Biochemist: Which surface does the minibinder cover on this HAD superfamily hydrolase from Streptococcus?

Structural biologist: It covers a strand near the C-terminus and the neighbouring helices and loops. All structures and binding outcomes here are computed predictions, not measurements.

Biochemist: The target sequence is: MGLIQLGKCFTGDLLEQDIISQGIALKRGARQLLTFLKSKGYLLALATSSAPDRAVKILSQHDLLNFFDEMVFGTEVERGKPHPDIFLTACHRLGVVPKEVLIFEDSEAGLQSAYAAGAAAICIPDMKVPAPEILELASAVYSDLEEALDYFQSEINIKPSHLQ

The starting binder, our first template, is: MRELPYRFRFDFEDNRGRRLVAEGRLSSPRLLPFFLRLAYDQVAEIFGDGEVVAIVARLFDASGRLVHEERYRR

This is the structural model for those sequences.
């Protein structure tokens, strides 16, 4: 089966914002979502504007470092968000094409970057909600990662096909 | 953003001729590959020792019009 290769880029901006708000709390549902995706064999990448030592420290404090198959930092790319460079680099390191990727973002620049890369994005707004025209670039908007996970786990109904 | 205007239907067949349908709704066509992967994983678990050999992935808009279809076969 060569049908589906879903490489996932998980933006560190969502995780970093939780840490910035006293730096200790993850966004609600982050660990559960990462655990679910990893259990299903998804490839996970962190694509963050943060410097490597800050991002690694934050992930280590929350025991999240081992979830990510690849990391891409803002210092490694020529152009930062809203340019697609960081996400394209993440896709390349994961060995996937952007159309196979789902990006979680909370910022206008991040959503624009995901769109420019040709990847689907889910917006999890933080304190500042992106403008409506920027939110239109997102494929979905949820209040937190727990809500996103609930949707992914509950919307698929499977039944026998013998009546079709 | 809370609306789910699209409806998906994925038809799966395994190497023993068993057939399953996965259905649900989407907020955007761009999520279709993600949900197809999720559905595939669940269907493969149900088939157990069966191997998925055919997939028909269909997406319908809010009016019920077919707006996307992909077919895959081993």
């Amino acid at each position: 089966m060569g049908l589906i290769q879903l490489g996932k880029c998980f933006t560190g901006d969502l995780l970093e914002q939780d840490i910035i708000s006293q730096g200790i709390a993850l966004k609600r549902g982050a660990r559960q979502l990462l655990t679910f995706l990893k259990s299903k064999g998804y490839l996970l990448a962190l694509a963050t504007s943060s410097a490597p030592d800050r991002a690694v420290k934050i992930l280590s404090q929350h025991d999240l470092l081992n979830f990510f198959d690849e990391m891409v930092f803002g210092t490694e790319v020529e152009r930062g968000k809203p340019h697609p460079d960081i996400f394209l680099t993440a896709c390349h390191r994961l060995g996937v094409v952007p159309k196979e990727v789902l990006i979680f973002e909370d910022s206008e620049a991040g959503l624009q970057s995901a769109y420019a890369a040709g990847a689907a994005a889910i917006c999890i707004p933080d304190m500042k909600v992106p403008a409506p025209e920027i939110l239109e670039l997102a494929s979905a908007v949820y209040s937190d990662l727990e809500e996103a996970l609930d949707y992914f786990q509950s919307e698929i109904n499977i039944k026998p096909s013998h009546l079709q | 953003m809370r609306e789910l205007p699209y409806r998906f239907r994925f038809d799966f067949e395994d190497n023993r001729g068993r057939r399953l349908v996965a259905e649900g709704r989407l907020s955007s066509p761009r999520l279709l590959p993600f949900f197809l992967r999720l559905a595939y994983d669940q269907v493969a678990e149900i088939f157990g020792d069966g191997e998925v050999v055919a997939i028909v992935a269909r997406l319908f808009d809010a009016s019920g019009r077919l707006v996307h279809e992909e077919r895959y076969r081993r």

Binder L38, in the helix, rests against target F36, Y42 and I156. Does L38Y improve, impair or maintain binding?

Structural biologist: It likely impairs it severely. The tyrosine keeps target F36 and I156 but loses Y42, and binder F34, R37 and A39 also lose contacts. The site probably fits leucine too closely to admit a large ring with a hydroxyl.

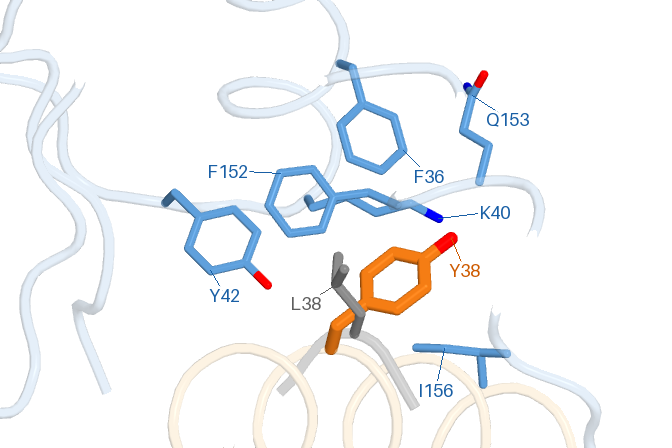
L38Y near target F36, Y42 and I156, with the old side chain gray, the new one orange and target residues blue. Dashes in these pictures mark polar contacts in a single prediction; a bond that most other predictions lack is treated as absent in the text.

Biochemist: Take A22L/S28Y/F35Y/R74M. Binder F35 lies against target Y151, F152 and I156, and S28 against S139. A22 grazes the target's 156–158 stretch, and R74 its M1. Is this candidate a better or worse binder?

Structural biologist: A far worse one, as predicted, with no reliable placement on the target. Extra bulk at binder 22 or 28, or a buried hydroxyl at 35, could be responsible, but I cannot separate them.

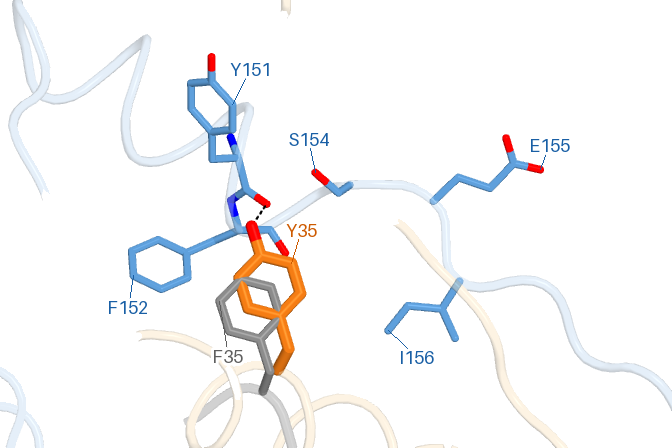
F35Y beside target Y151, F152 and I156.

Biochemist: Consider R25K/F34W/A39N. Binder R25 makes a backbone hydrogen bond to target Y151, F34 nestles among target K8, L37, Y42, L102 and F152, and A39 touches target I156. Which binds more strongly, candidate or template?

Structural biologist: The template, by a wide predicted margin. The candidate's position is too uncertain to read contacts from. Tryptophan might overfill the pocket, or asparagine might sit poorly against an isoleucine.

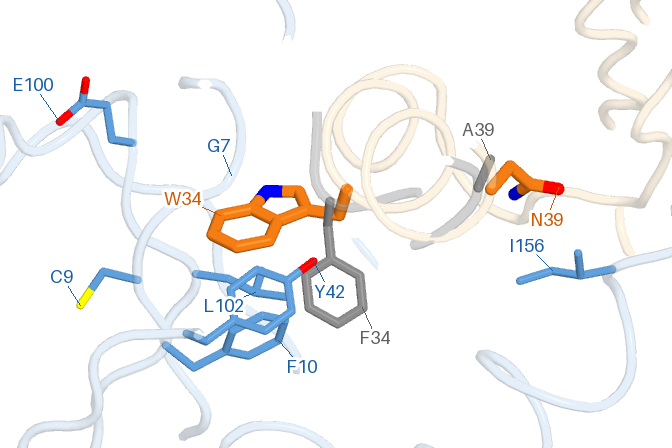
F34W/A39N with target Y42, L102 and I156.

Biochemist: Binder A22 skims the target strand, V43 touches target I158, and Y72 has no consistent partner. Does A22M/V43M/Y72L tighten or loosen binding?

Structural biologist: It loosens it greatly, by the look of the prediction, and no dependable arrangement emerges. Both candidates that enlarge binder A22 fare badly, suggesting little room there, though both carry other substitutions.

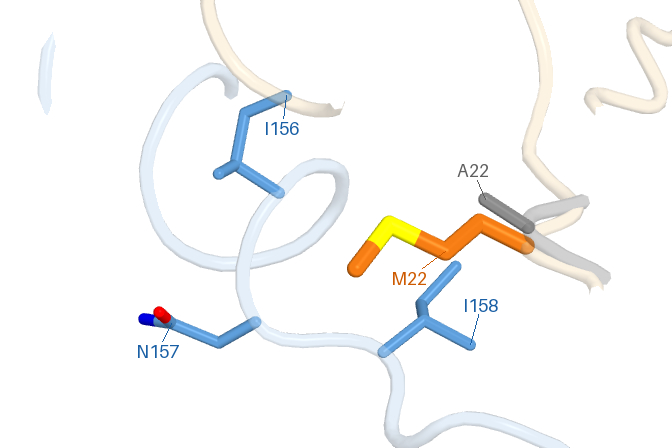
A22M beside target I156, N157 and I158.

Biochemist: In M1L/F8N/L31M/V52M, binder L31 starts against target S139. Binder M1 only brushes target V141, F8 target E155 and I156, and V52 target M1. Will this bind worse?

Structural biologist: Yes, it is predicted to be worse. Binder M31 reaches target L102 and F152 as well as S139, but the other new residues find no lasting partners, and binder F34 loses target L37 and Y42. Gains at one position may be offset by disturbing its neighbour.

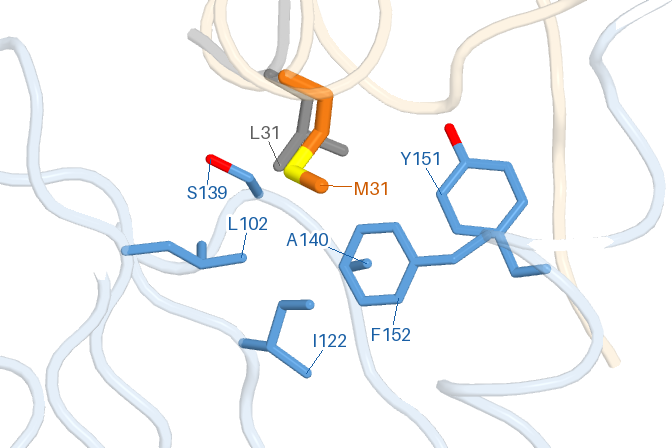
L31M among target L102, S139 and F152.

Biochemist: Binder Q42, in the helix, leans on target I158. What is your estimate for Q42M?

Structural biologist: It likely improves binding. Methionine touches both target I156 and I158, and binder F35 gains target E155. A flexible nonpolar chain probably covers these isoleucines better than a polar amide does. This becomes the template.

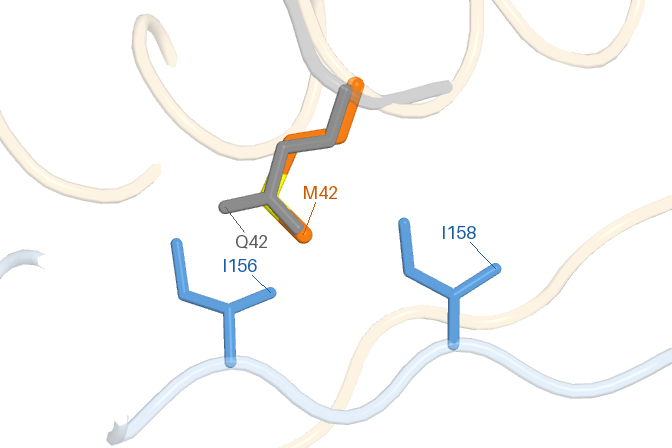
Q42M beside target I156 and I158.

Biochemist: Next is L31V/F35I/L38Q/M42D, all in the helix. Binder L31 meets target S139; F35 meets Y151, F152, E155 and I156; L38 meets F36, Y42 and I156; and M42 meets I156 and I158. Better binder or worse?

Structural biologist: Much worse, the prediction says. Binder V31 shifts to target Y151, I35 loses target E155, Q38 retains only target I156, and D42 only target I158. Shrinking hydrophobic side chains and adding polar ones probably leaves this oily surface poorly covered.

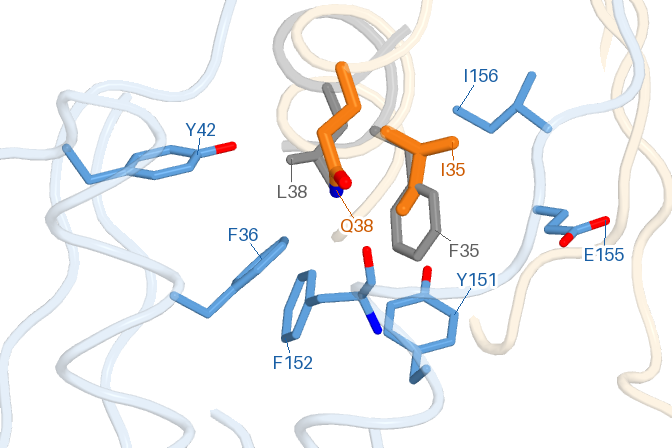
F35I/L38Q with target F36, Y42, Y151, F152 and I156.

Biochemist: Rank L4I/E23R/L31M/F34R against the template. Binder E23 pairs its backbone with target N157 and forms a salt bridge with K159. Binder L4 touches target Y151, L31 touches S139, and F34 fills the pocket around target L102.

Structural biologist: The template is predicted to bind far more strongly, and the candidate has no trustworthy docking position. Binder R23 would face a like charge on target K159, while R34 would bring charge into a hydrophobic pocket. Either could hurt.

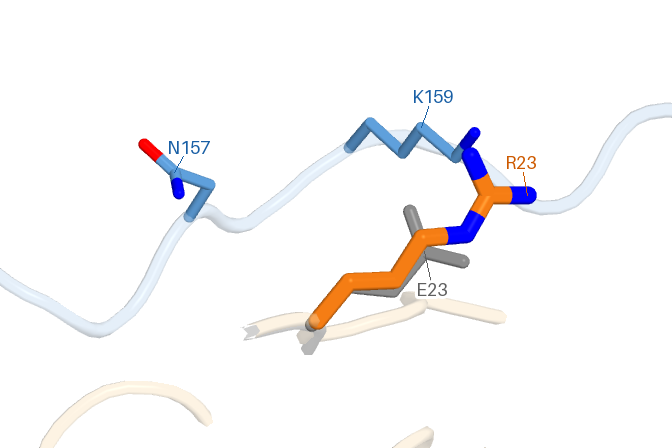
E23R near target N157 and K159, with the variant laid onto the earlier design's pose.

Biochemist: In this template, binder Y72 lies against target M1. With Y72R, is binding tightened or loosened?

Structural biologist: Seemingly neither, in the model. Arginine holds no regular contact, so that touch on the target's N-terminus probably contributes little. The template stays.

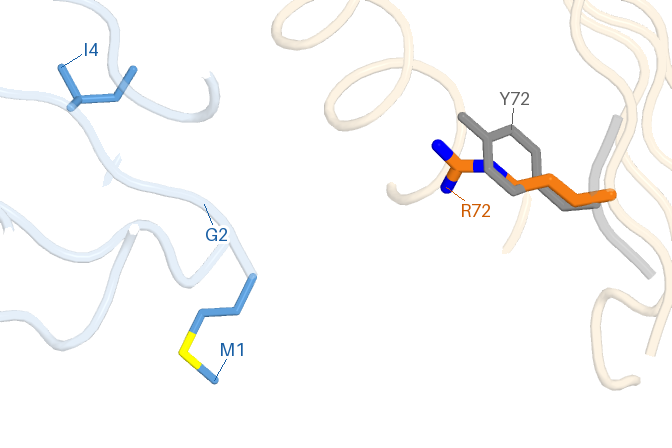
Y72R near target M1, G2 and I4.

Biochemist: Binder F8 now touches target I156, Y40 touches target L3, and I55 has no stable partner. Is F8Y/Y40V/I55H going to bind worse?

Structural biologist: No, it is predicted to bind better. Binder Y8 hydrogen-bonds to the backbone of target E155, while V40 and H55 stay clear of the target. Binder L4 and R25 also gain contacts with E155, including a salt bridge from R25, although binder F35 and A39 lose target I156. The network around E155 plausibly helps, but no substitution is isolated. All three enter the template.

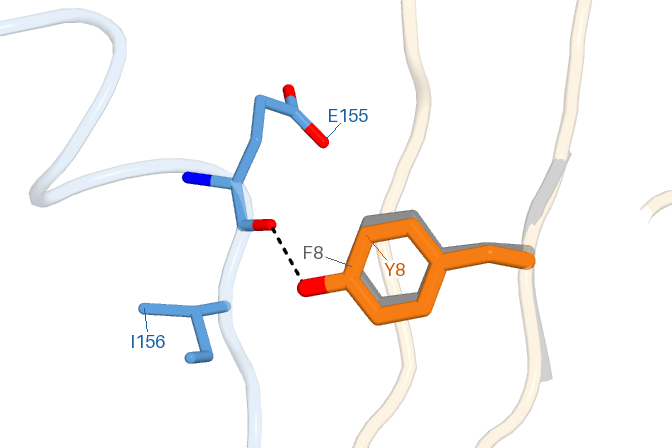
F8Y beside target E155 and I156.

Biochemist: Binder L4, in a loop, sits against target Y151 and E155. Does L4E improve, impair or maintain binding?

Structural biologist: It likely impairs it badly. Glutamate still touches target Y151 but brings a negative charge close to target E155, and binder R25 loses its backbone hydrogen bond and packing there. Repulsion probably unsettles the network.

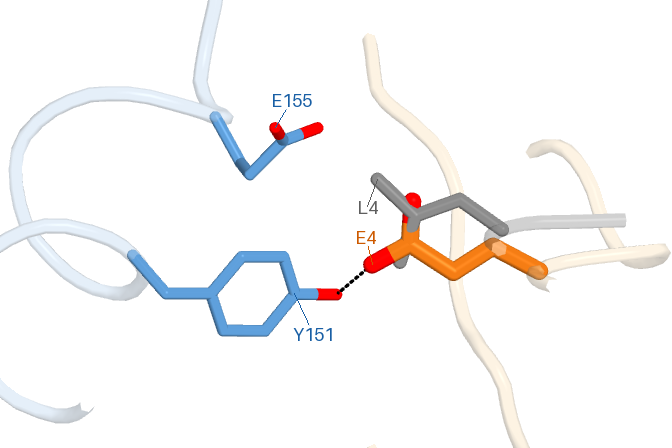
L4E beside target Y151 and E155.

Biochemist: Binder V56, on the third strand, has no persistent target contact. Does V56T make a better or worse binder?

Structural biologist: Neither; predicted binding stays comparable. Threonine has a similar shape and also stays off the target. Binder D41 gains a salt bridge with target K40, and R30 loses target Y115, with no evident net effect. The template stands.

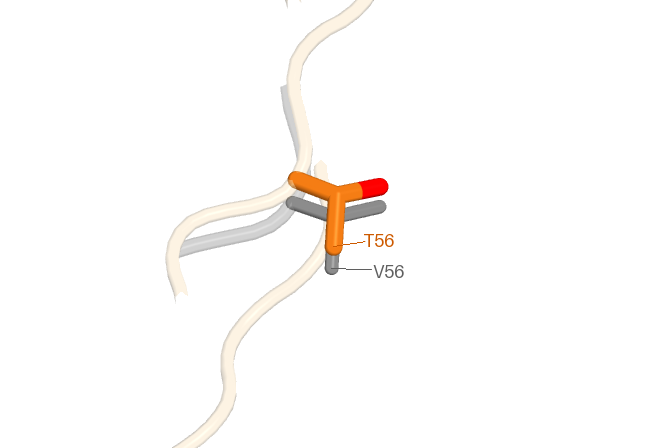
V56T, with no target residue close enough to draw.

Biochemist: Binder H68, on the fourth strand, also lacks a target partner. How does H68F rank against the template?

Structural biologist: They look equivalent in the prediction. Phenylalanine finds no partner either, which probably explains the indifference. It is not carried forward.

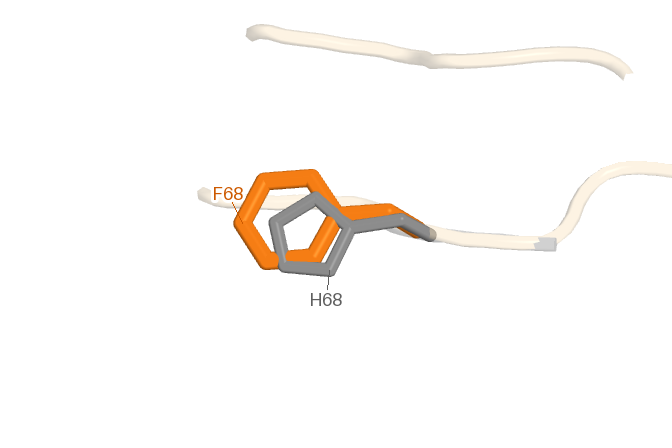
H68F, with no target residue near enough to show.

Biochemist: Binder S27, in a loop, hydrogen-bonds to the backbone of target S139. Does S27M tighten or loosen binding?

Structural biologist: It loosens it, going by the model. Methionine touches target A140 but cannot supply the hydroxyl's bond, apparently a poor trade. Binder R30 also loses target Y115, but that happens with the neutral V56T and H68F too.

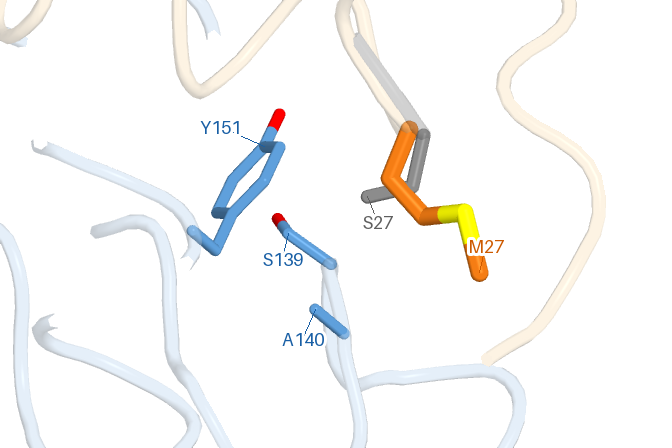
S27M near target S139, A140 and Y151.

Biochemist: In P5R/V40L/M42R/G48A, only binder M42 starts with steady contacts, to target I156 and I158. Will this bind worse?

Structural biologist: Yes, far worse by prediction. The binder shifts, R42 only skims the target's 153–158 region, and the other new residues remain unengaged. Binder R2 gains hydrogen bonds to the backbone of target L135 and A138, but binder L4, Y8 and R25 lose contacts with target E155. I suspect the arginine at 42, though this candidate cannot isolate it.

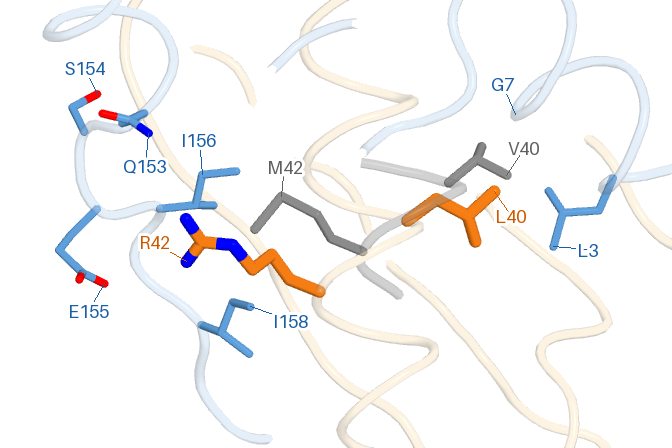
V40L/M42R with target L3, E155, I156 and I158.

Biochemist: Then estimate M42R alone, replacing the methionine that covers target I156 and I158.

Structural biologist: It likely impairs binding severely. Arginine hardly engages those isoleucines, and binder L4 and R25 again lose contacts with target E155. This substitution suffices for a large predicted loss, probably because a charged group suits that nonpolar patch poorly.

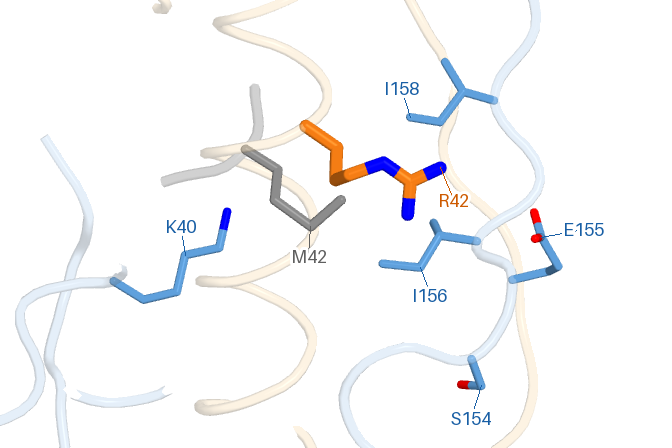
M42R near target E155, I156 and I158.

Biochemist: Binder Y8 bonds to the backbone of target E155, L20 touches target I158, and R30 touches target Y115 and bonds to the backbone of A119. Is Y8W/L20E/R30T better or worse?

Structural biologist: It is modelled as a far worse binder. Binder W8 touches target I156 but loses the hydrogen bond, E20 only grazes the target strand, and T30 bonds to target S139 instead. Binder F34 also loses target L37 and Y42. Placing charge beside target I158 may contribute, but the causes are entangled.

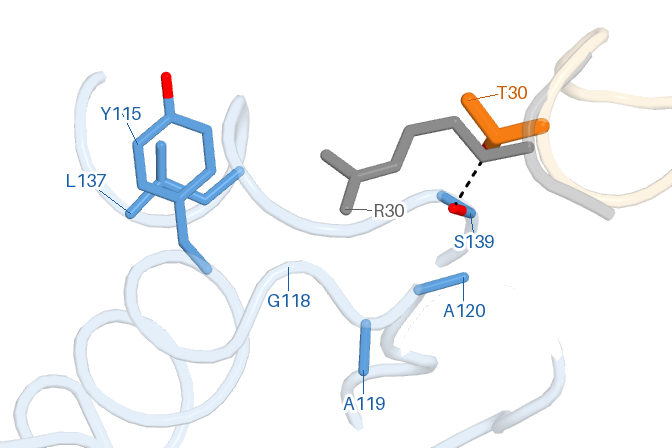
R30T with target Y115, A119 and S139.

Biochemist: Rank P5R/V53I/H55I/V67L against the template. All four binder positions lie on strands without lasting target contacts.

Structural biologist: The candidate appears stronger in the prediction, and all four substitutions are kept. None gains a steady contact, so the interface does not explain the result. They might stabilize the binder's sheet, since isoleucine favors strands and proline often disrupts them.

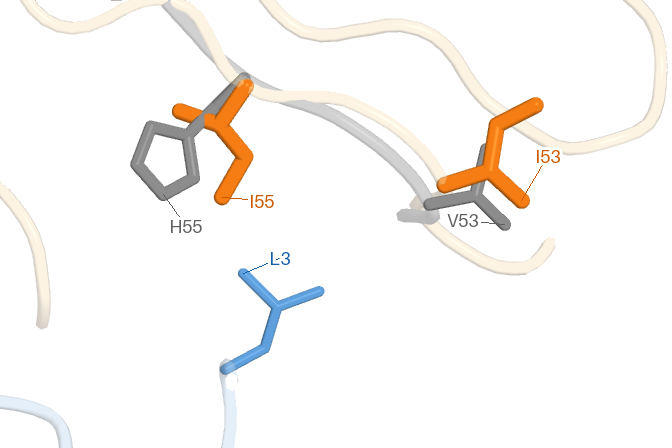
H55I/V53I with target L3.

Biochemist: Which design is best overall?

Structural biologist: That one, predicted to bind far better than the start, with a confidently modelled interface. It carries P5R/F8Y/Y40V/Q42M/V53I/V67L, and position 55 is isoleucine again.

Its sequence is: MRELRYRYRFDFEDNRGRRLVAEGRLSSPRLLPFFLRLAVDMVAEIFGDGEVIAIVARLFDASGRLLHEERYRR

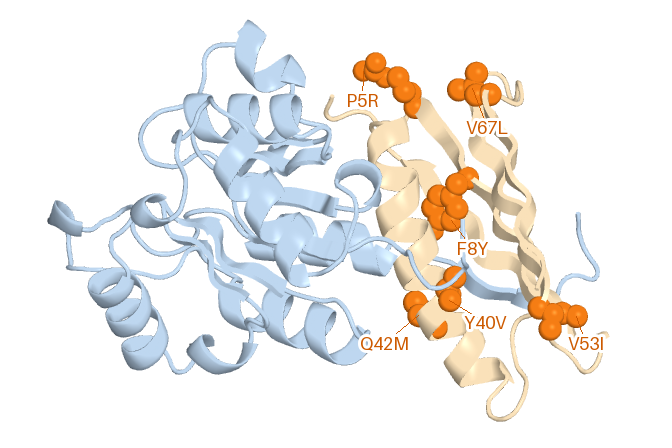
The whole final complex, with the target pale blue, the binder pale orange and side chains that differ from the start as orange spheres.

Biochemist: So what does this target want from a binder?

Structural biologist: The predictions favor a paired strand beside a hydrophobic helix face. Binder R19, V21 and E23 pair backbones with target S161, K159 and N157, and E23 complements the charge on K159. Binder F34, F35 and L38 cover the surface around target Y42, F152 and I156, while L20, M42, V43 and I46 gather around target I158. Single substitutions support leucine at binder 4 and 38, methionine at 42 and serine at 27. Keeping binder Y8 and R25 by target E155, phenylalanines at 34 and 35, and a small residue at 22 also looks sensible, on evidence from combined substitutions.

The predictions argue against acid at binder 4, charge at 42, a bulky ring at 38 and losing the hydroxyl at 27.